# Fitting a helical minibinder to phosphate propanoyltransferase

This site on phosphate propanoyltransferase mixes aromatic rings, charged side chains and exposed loop backbone. A binder has to cover the greasy parts without stranding polar groups away from water. All structures and binding effects described here were computed, and none was measured.

Target sequence: MKVICEVSNKHCHLTEETSKKSGLNLTKLKDISQPGQWVSKEYYSDGTEDFRVIMPCRSEDQFELSLTDWIKRFGRDTEPKWKRNKEAGYVVTLRHLHISDKQAKEFGLKDGDFVSIRKEGIRAGQLDKVLVRISPNFDFRVHLDTDEANALYIKNGEEVDLIVT

Starting 69-residue binder: DVDPGSDEALRALQKAFRNGAMFKIHLVLIDFYTQGKKVRPDILRFLRENRDRLGPKSRAVFDRIAAAQ

Backbone model:
Amino acid sequence: MKVICEVSNKHCHLTEETSKKSGLNLTKLKDISQPGQWVSKEYYSDGTEDFRVIMPCRSEDQFELSLTDWIKRFGRDTEPKWKRNKEAGYVVTLRHLHISDKQAKEFGLKDGDFVSIRKEGIRAGQLDKVLVRISPNFDFRVHLDTDEANALYIKNGEEVDLIVT
Amino acid sequence: DVDPGSDEALRALQKAFRNGAMFKIHLVLIDFYTQGKKVRPDILRFLRENRDRLGPKSRAVFDRIAAAQ
Repeated sequence: MKVICEVSNKHCHLTEETSKKSGLNLTKLKDISQPGQWVSKEYYSDGTEDFRVIMPCRSEDQFELSLTDWIKRFGRDTEPKWKRNKEAGYVVTLRHLHISDKQAKEFGLKDGDFVSIRKEGIRAGQLDKVLVRISPNFDFRVHLDTDEANALYIKNGEEVDLIVT
Repeated sequence: DVDPGSDEALRALQKAFRNGAMFKIHLVLIDFYTQGKKVRPDILRFLRENRDRLGPKSRAVFDRIAAAQ
């Protein structure tokens, strides 16, 4: 079966306090597939580089990096802080599938299951350990970072094969 | 707001540098700058000694703080 890939650039989630101190008037660029969430037109600077802001605010400031961004900032010899939830600080995002509870039931999937994706073409390959995340209002999407997408030559909005085992 | 004359400020900065939490350092520098108060000499020295670890925008904010002392 086919699934649309969304390619995530680096972005952040801010607390109310940080957002207020920034002096930014955050305006919506677009809604995202997570219900009630949207990405800003404006960028937030952490003093080093700029991040798109995902709203609404959260209880902790979180900065989501690609693995390449992590390596540039912290060095190749450091172990990334892998995003497991809403951890504070700098994290590297894990690839995941967003799916509604209705479709998950149809495909026999449970929250926290793992699936794979396969892309054909000049950089054909397979990524395993795609984490299943279920919510009633999720659009059916695989979320990759830029490193993962580039490895398989997947453009934002392209379809890939979803492999359920 | 973080007090530029407090032991809490120094401890927070030291912890943030140890953990690579550069966004926390940036927020503290913004607080110092907007308050416009004199920064305690040992805190200022600590920041100066670690200036090369700051990102470009944090470094620019620090340089403005230091120039105003």

Binder helix 2 supplied F23, H26, L27 and a salt bridge from D31 to target K21, while helix 4 met the target loop around G47. Each design added binder mutations to the reference, meaning the best design so far.

## The aromatic patch and its surroundings

The first design was F23Y/G55L. F23 lay against target D61, F63, G89 and Y90, with a backbone hydrogen bond to Y90, while G55 grazed target G47 and T48. Computed binding was weaker. No reliable pose emerged, and the pair alone could not show which mutation was responsible.

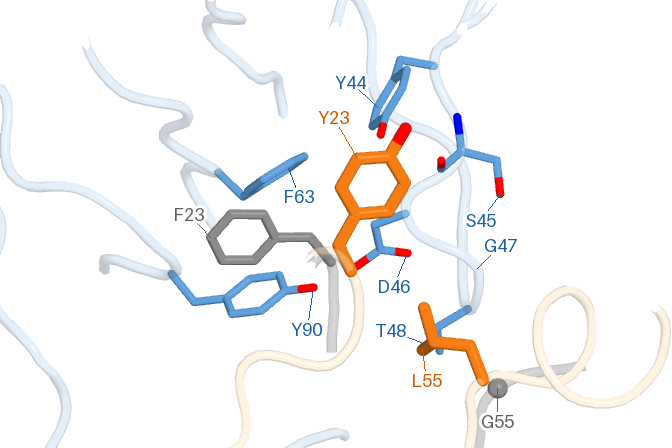
F23Y/G55L laid onto the earlier pose, with old side chains gray, new ones orange, and target residues including G47, F63 and Y90 blue. In every panel, a dashed line is a polar contact in that particular model; the text follows the consensus of the predictions, so the two can differ.

F23L/H26Q/S58P changed that same ring, the histidine resting on target D46 and G47, and a serine whose backbone bonded to G47. The predicted interface was far worse than the reference's. Its geometry was uncertain, but leucine lacks a ring and proline a backbone NH, and either could have mattered.

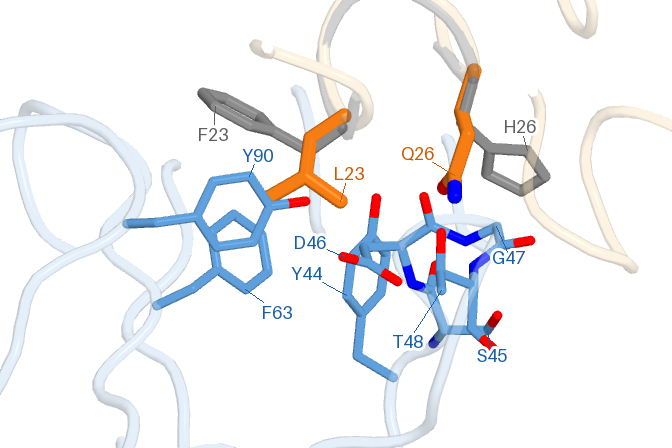
F23L and H26Q overlaid on the earlier pose, near target D46, G47, F63 and Y90.

In L27V/P56S, the original leucine touched target T18 and K21, and the proline touched target T48. The modelled outcome was a loss of engagement. There was no dependable pose, though both substitutions plausibly removed nonpolar packing surface.

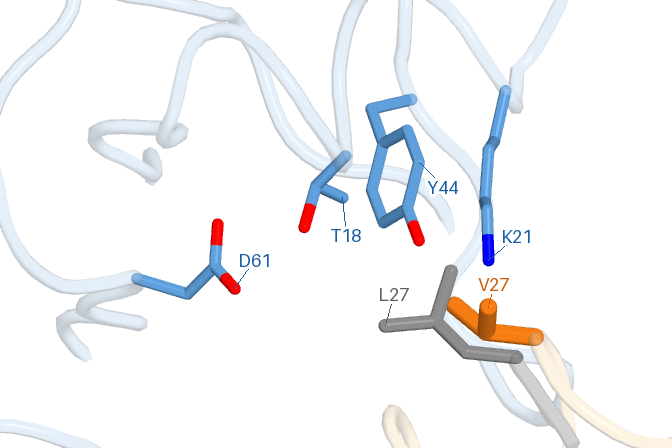
L27V beside target T18, K21, Y44 and D61.

F23S/K57L altered the ring in the aromatic patch and a lysine that lay along target S45 and G47, bonded to the G47 backbone and paired with D50. Binding was computed to be much weaker, with no trustworthy placement. Losing the ring, the charge or both could explain that.

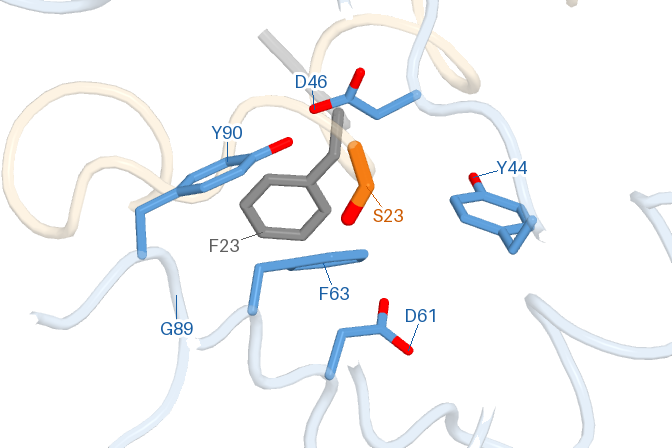
F23S facing target D61, F63, G89 and Y90.

F23M changed only the residue against target F63 and Y90. This interface was expected to be far poorer than the reference's. Its contacts could not be assigned, but hydrophobicity alone seemed insufficient: a flexible thioether probably could not replace a flat, rigid ring.

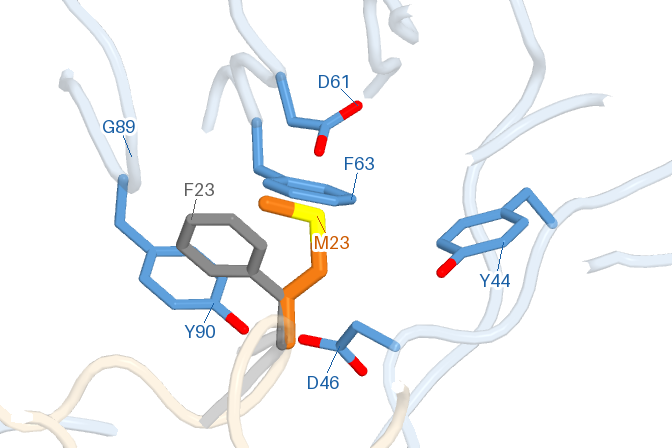
F23M on the earlier pose, among target D61, F63, G89 and Y90.

## Around the target's G47 loop

H26K replaced the imidazole lying on target D46 and G47. The prediction was a large loss of engagement, without a settled pose. A positive charge near an aspartate sounds attractive, but the loop may have needed a compact, flat partner more.

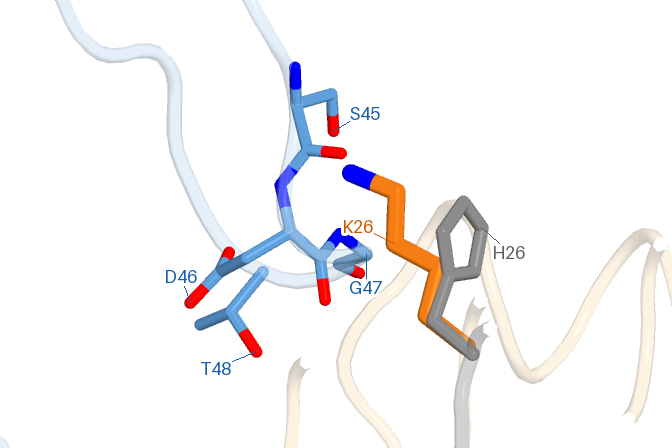
H26K superimposed on the earlier pose beside target S45, D46, G47 and T48.

M22E/H26R changed that histidine together with a methionine that brushed target D46, R73 and Y90. Computed binding fell sharply. No credible pose showed either new charge finding a partner, and burying them unpaired would have been costly.

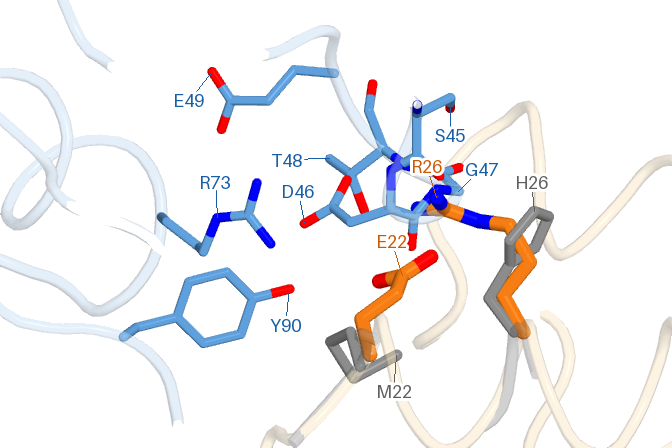
M22E/H26R placed on the earlier pose near target D46, G47, R73 and Y90.

G55R altered only the binder's loop glycine that skimmed target G47 and T48. The modelled interface was far worse than the reference's, and its arrangement was unclear. Perhaps there was little room for a side chain, or the loop needed backbone angles that favor glycine.

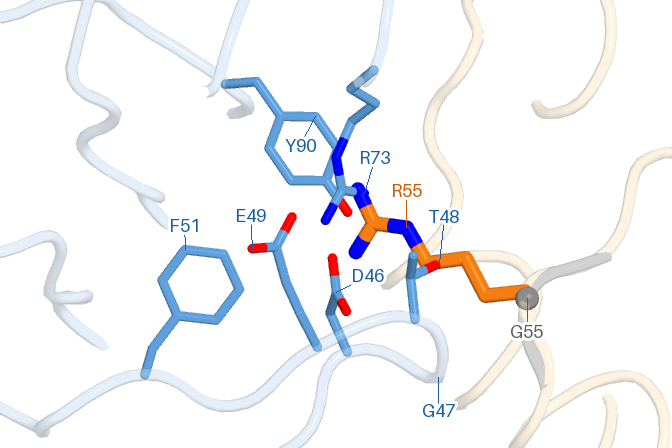
G55R laid onto the earlier pose beside target G47, T48 and E49.

L27I/P56I revisited the leucine on target T18 and K21 and the proline on target T48. Engagement was predicted to decline, again without a reliable pose. Both positions remained nonpolar, so shape or backbone preference probably mattered; isoleucine branches close to the main chain.

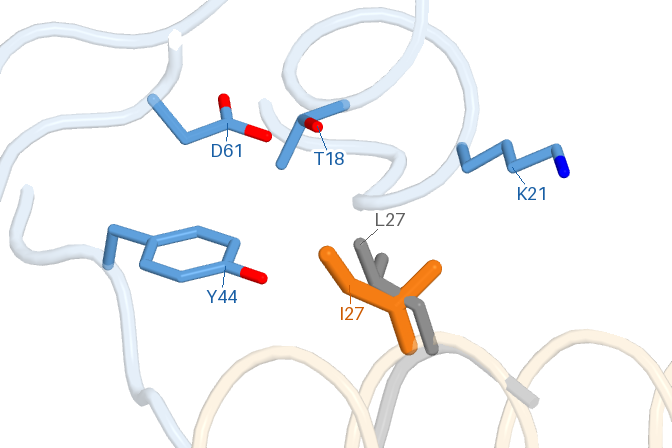
L27I next to target T18, K21, Y44 and D61.

G20I/H26W replaced a loop glycine in glancing contact with target F74 and Y90, and the histidine on target D46 and G47. Computed binding was much weaker. Tryptophan may have been too bulky, but with two mutations and no firm pose, that remained a guess.

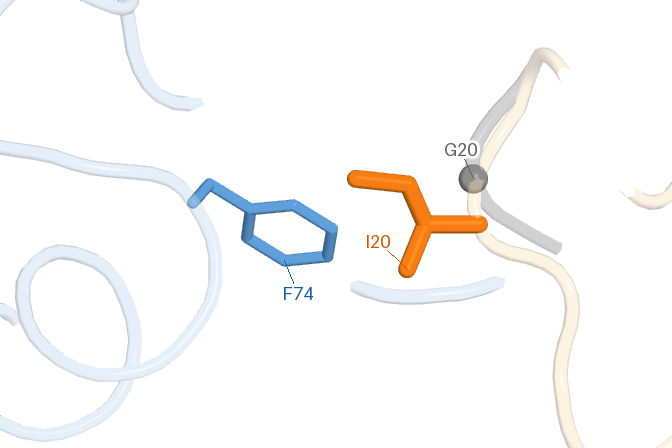
G20I on the earlier pose, with target F74.

## Helix 2 and the binder's loops

F23Y, by itself, added a hydroxyl to the ring against target D61, F63, G89 and Y90. The predicted interface was better, and this design became the reference. Y23 kept the same partners and the backbone hydrogen bond to Y90, so the contacts did not explain the gain, although a hydroxyl might suit this partly polar patch. The result also implicated G55L in the first design's loss.

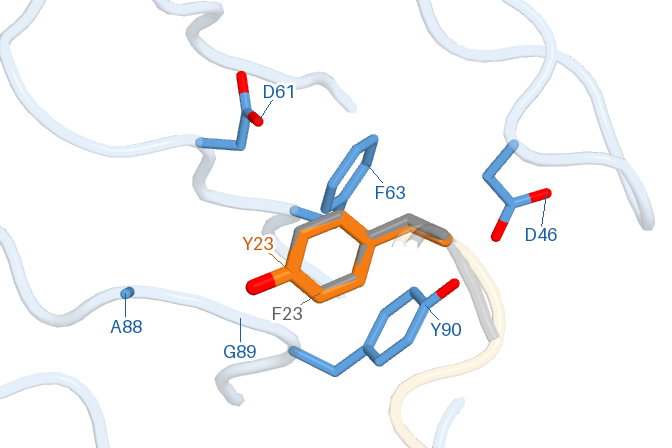
F23Y among target D46, D61, F63, A88, G89 and Y90.

G20A/G55N gave side chains to two glycines, the first grazing target F74 and Y90, the second target G47 and T48. The modelled result was a large loss, with no secure placement. The earlier substitutions at position 55 made G55N the likelier culprit, without clearing G20A.

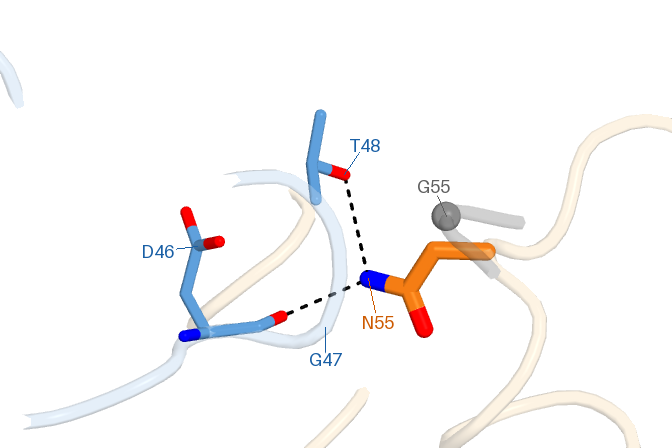
G55N beside target D46, G47 and T48.

Y23M/K57Q changed the tyrosine in the aromatic patch and the lysine paired with target D50. Binding was computed to be far weaker. The pose was unresolved, but methionine at 23 had already been costly alone, so little could be inferred about K57Q.

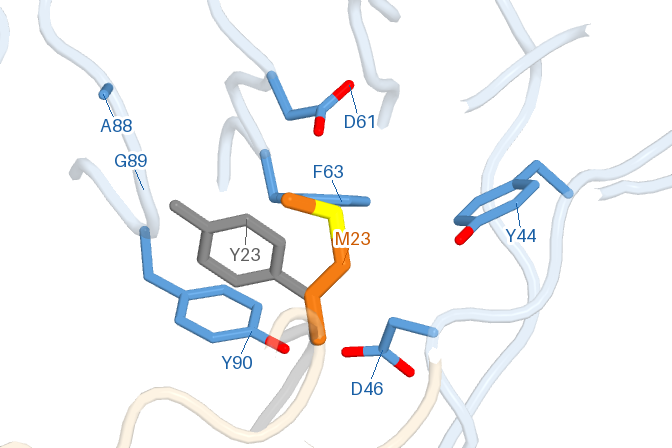
Y23M overlaid on the earlier pose near target D61, F63, G89 and Y90.

G20L/M22F altered two lightly engaged residues, the glycine near target F74 and Y90 and the methionine near target D46, R73 and Y90. The predicted interface improved on the reference, and both mutations were kept. L20 and F22 each settled against target F74, probably turning a loose edge into a small hydrophobic cluster. Their contributions could not be separated.

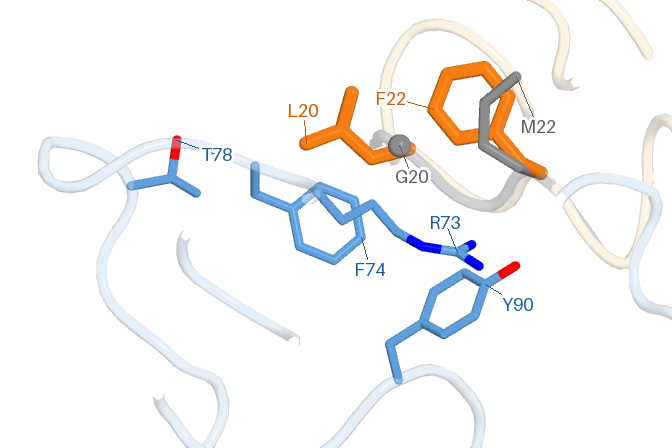
G20L/M22F with target R73, F74, T78 and Y90.

## In and behind the binding face

Y33E/I65V changed residues in binder helices 2 and 4 that had no persistent contact with the target. The modelled outcome was an improvement, and the pair was carried forward. Neither new residue made steady contact either, so any effect was presumably indirect, perhaps through helix packing or overall charge.

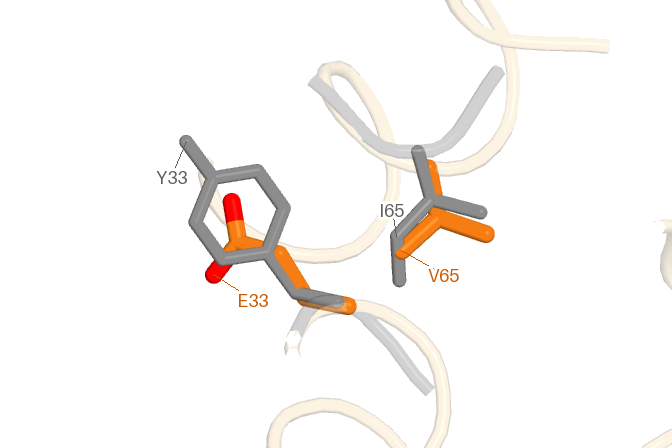
Y33E/I65V, with no target residue near enough to be drawn.

F22L/P56S replaced the ring on target F74 and the proline on target T48. Computed binding was much weaker, and the reference stood. L22 lost the packing against F74 and only brushed target D46, T48, R73 and Y90, while S56 traded T48 packing for a backbone hydrogen bond to target G47. That bond apparently could not repay the lost nonpolar contact.

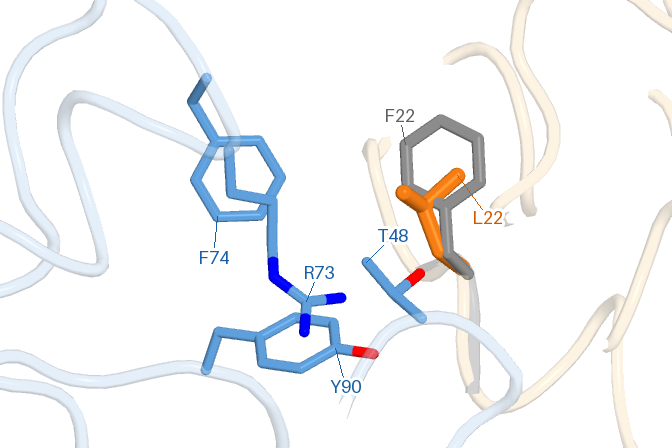
F22L near target T48, R73, F74 and Y90.

A12E/H26Y/V61L changed the histidine on target D46 and G47, plus residues in binder helices 1 and 4 without lasting target contacts. The interface was predicted to be better than the reference's, and all three were retained. Y26 extended across target S45, D46 and G47, while E12 and L61 made no steady contact. Binder S58 gained packing against target G47, and binder K57 lost its salt bridge to target D50. Tyrosine plausibly covered more of the loop without tryptophan's width, though its effect was never isolated.

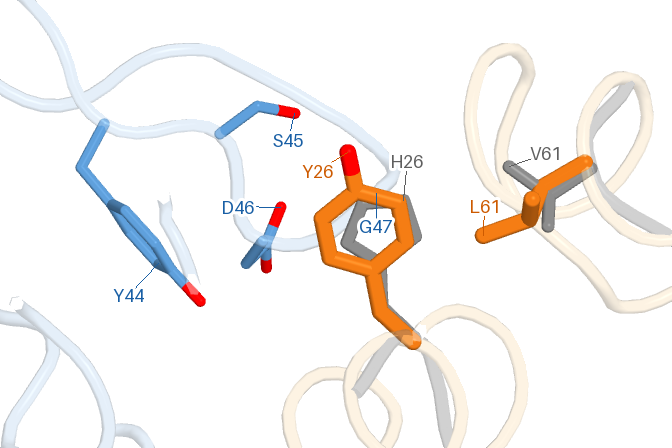
H26Y and V61L with target Y44, S45, D46 and G47.

## The assembled interface

That design was the best overall, carrying A12E/G20L/M22F/F23Y/H26Y/Y33E/V61L/I65V. It was predicted to bind far better than the starting binder, with a confidently modelled interface.

Final sequence: DVDPGSDEALRELQKAFRNLAFYKIYLVLIDFETQGKKVRPDILRFLRENRDRLGPKSRALFDRVAAAQ

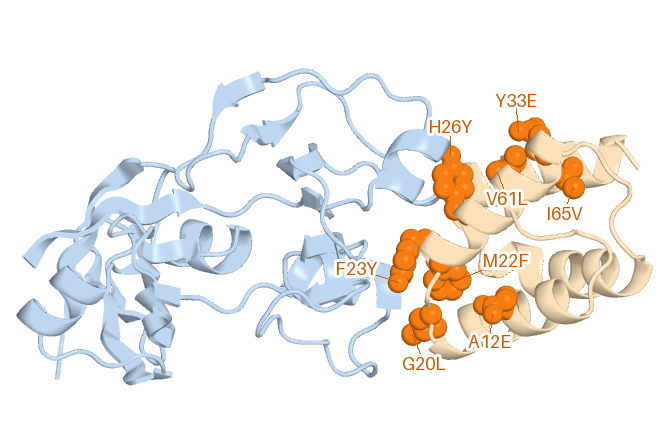
The whole final complex, with the target pale blue, the binder pale orange, and side chains that differ from the start as orange spheres.

The predictions favored an aromatic anchor at binder position 23, preferably tyrosine, against target D61, F63, G89 and Y90. They also favored leucine at 20 together with phenylalanine at 22 to cover target F74, and, as part of a triple mutation, tyrosine at 26 along the target's G47 loop. Binder P56 supplied packing on target T48, the backbones of binder K57 and S58 bonded to target G47, and binder D31 kept its salt bridge with target K21. The bridge to target D50 appeared dispensable.

The predictions argued against nonaromatic residues at 23, lysine at 26 and replacing the glycine at 55. Glutamine, arginine or tryptophan at 26, glutamate or leucine at 22, and substitutions at 27 or 56 through 58 also accompanied predicted losses, though only alongside other mutations. Overall, the models favored flat rings laid on the target's aromatic residues and exposed loop, with the backbone hydrogen bonds preserved.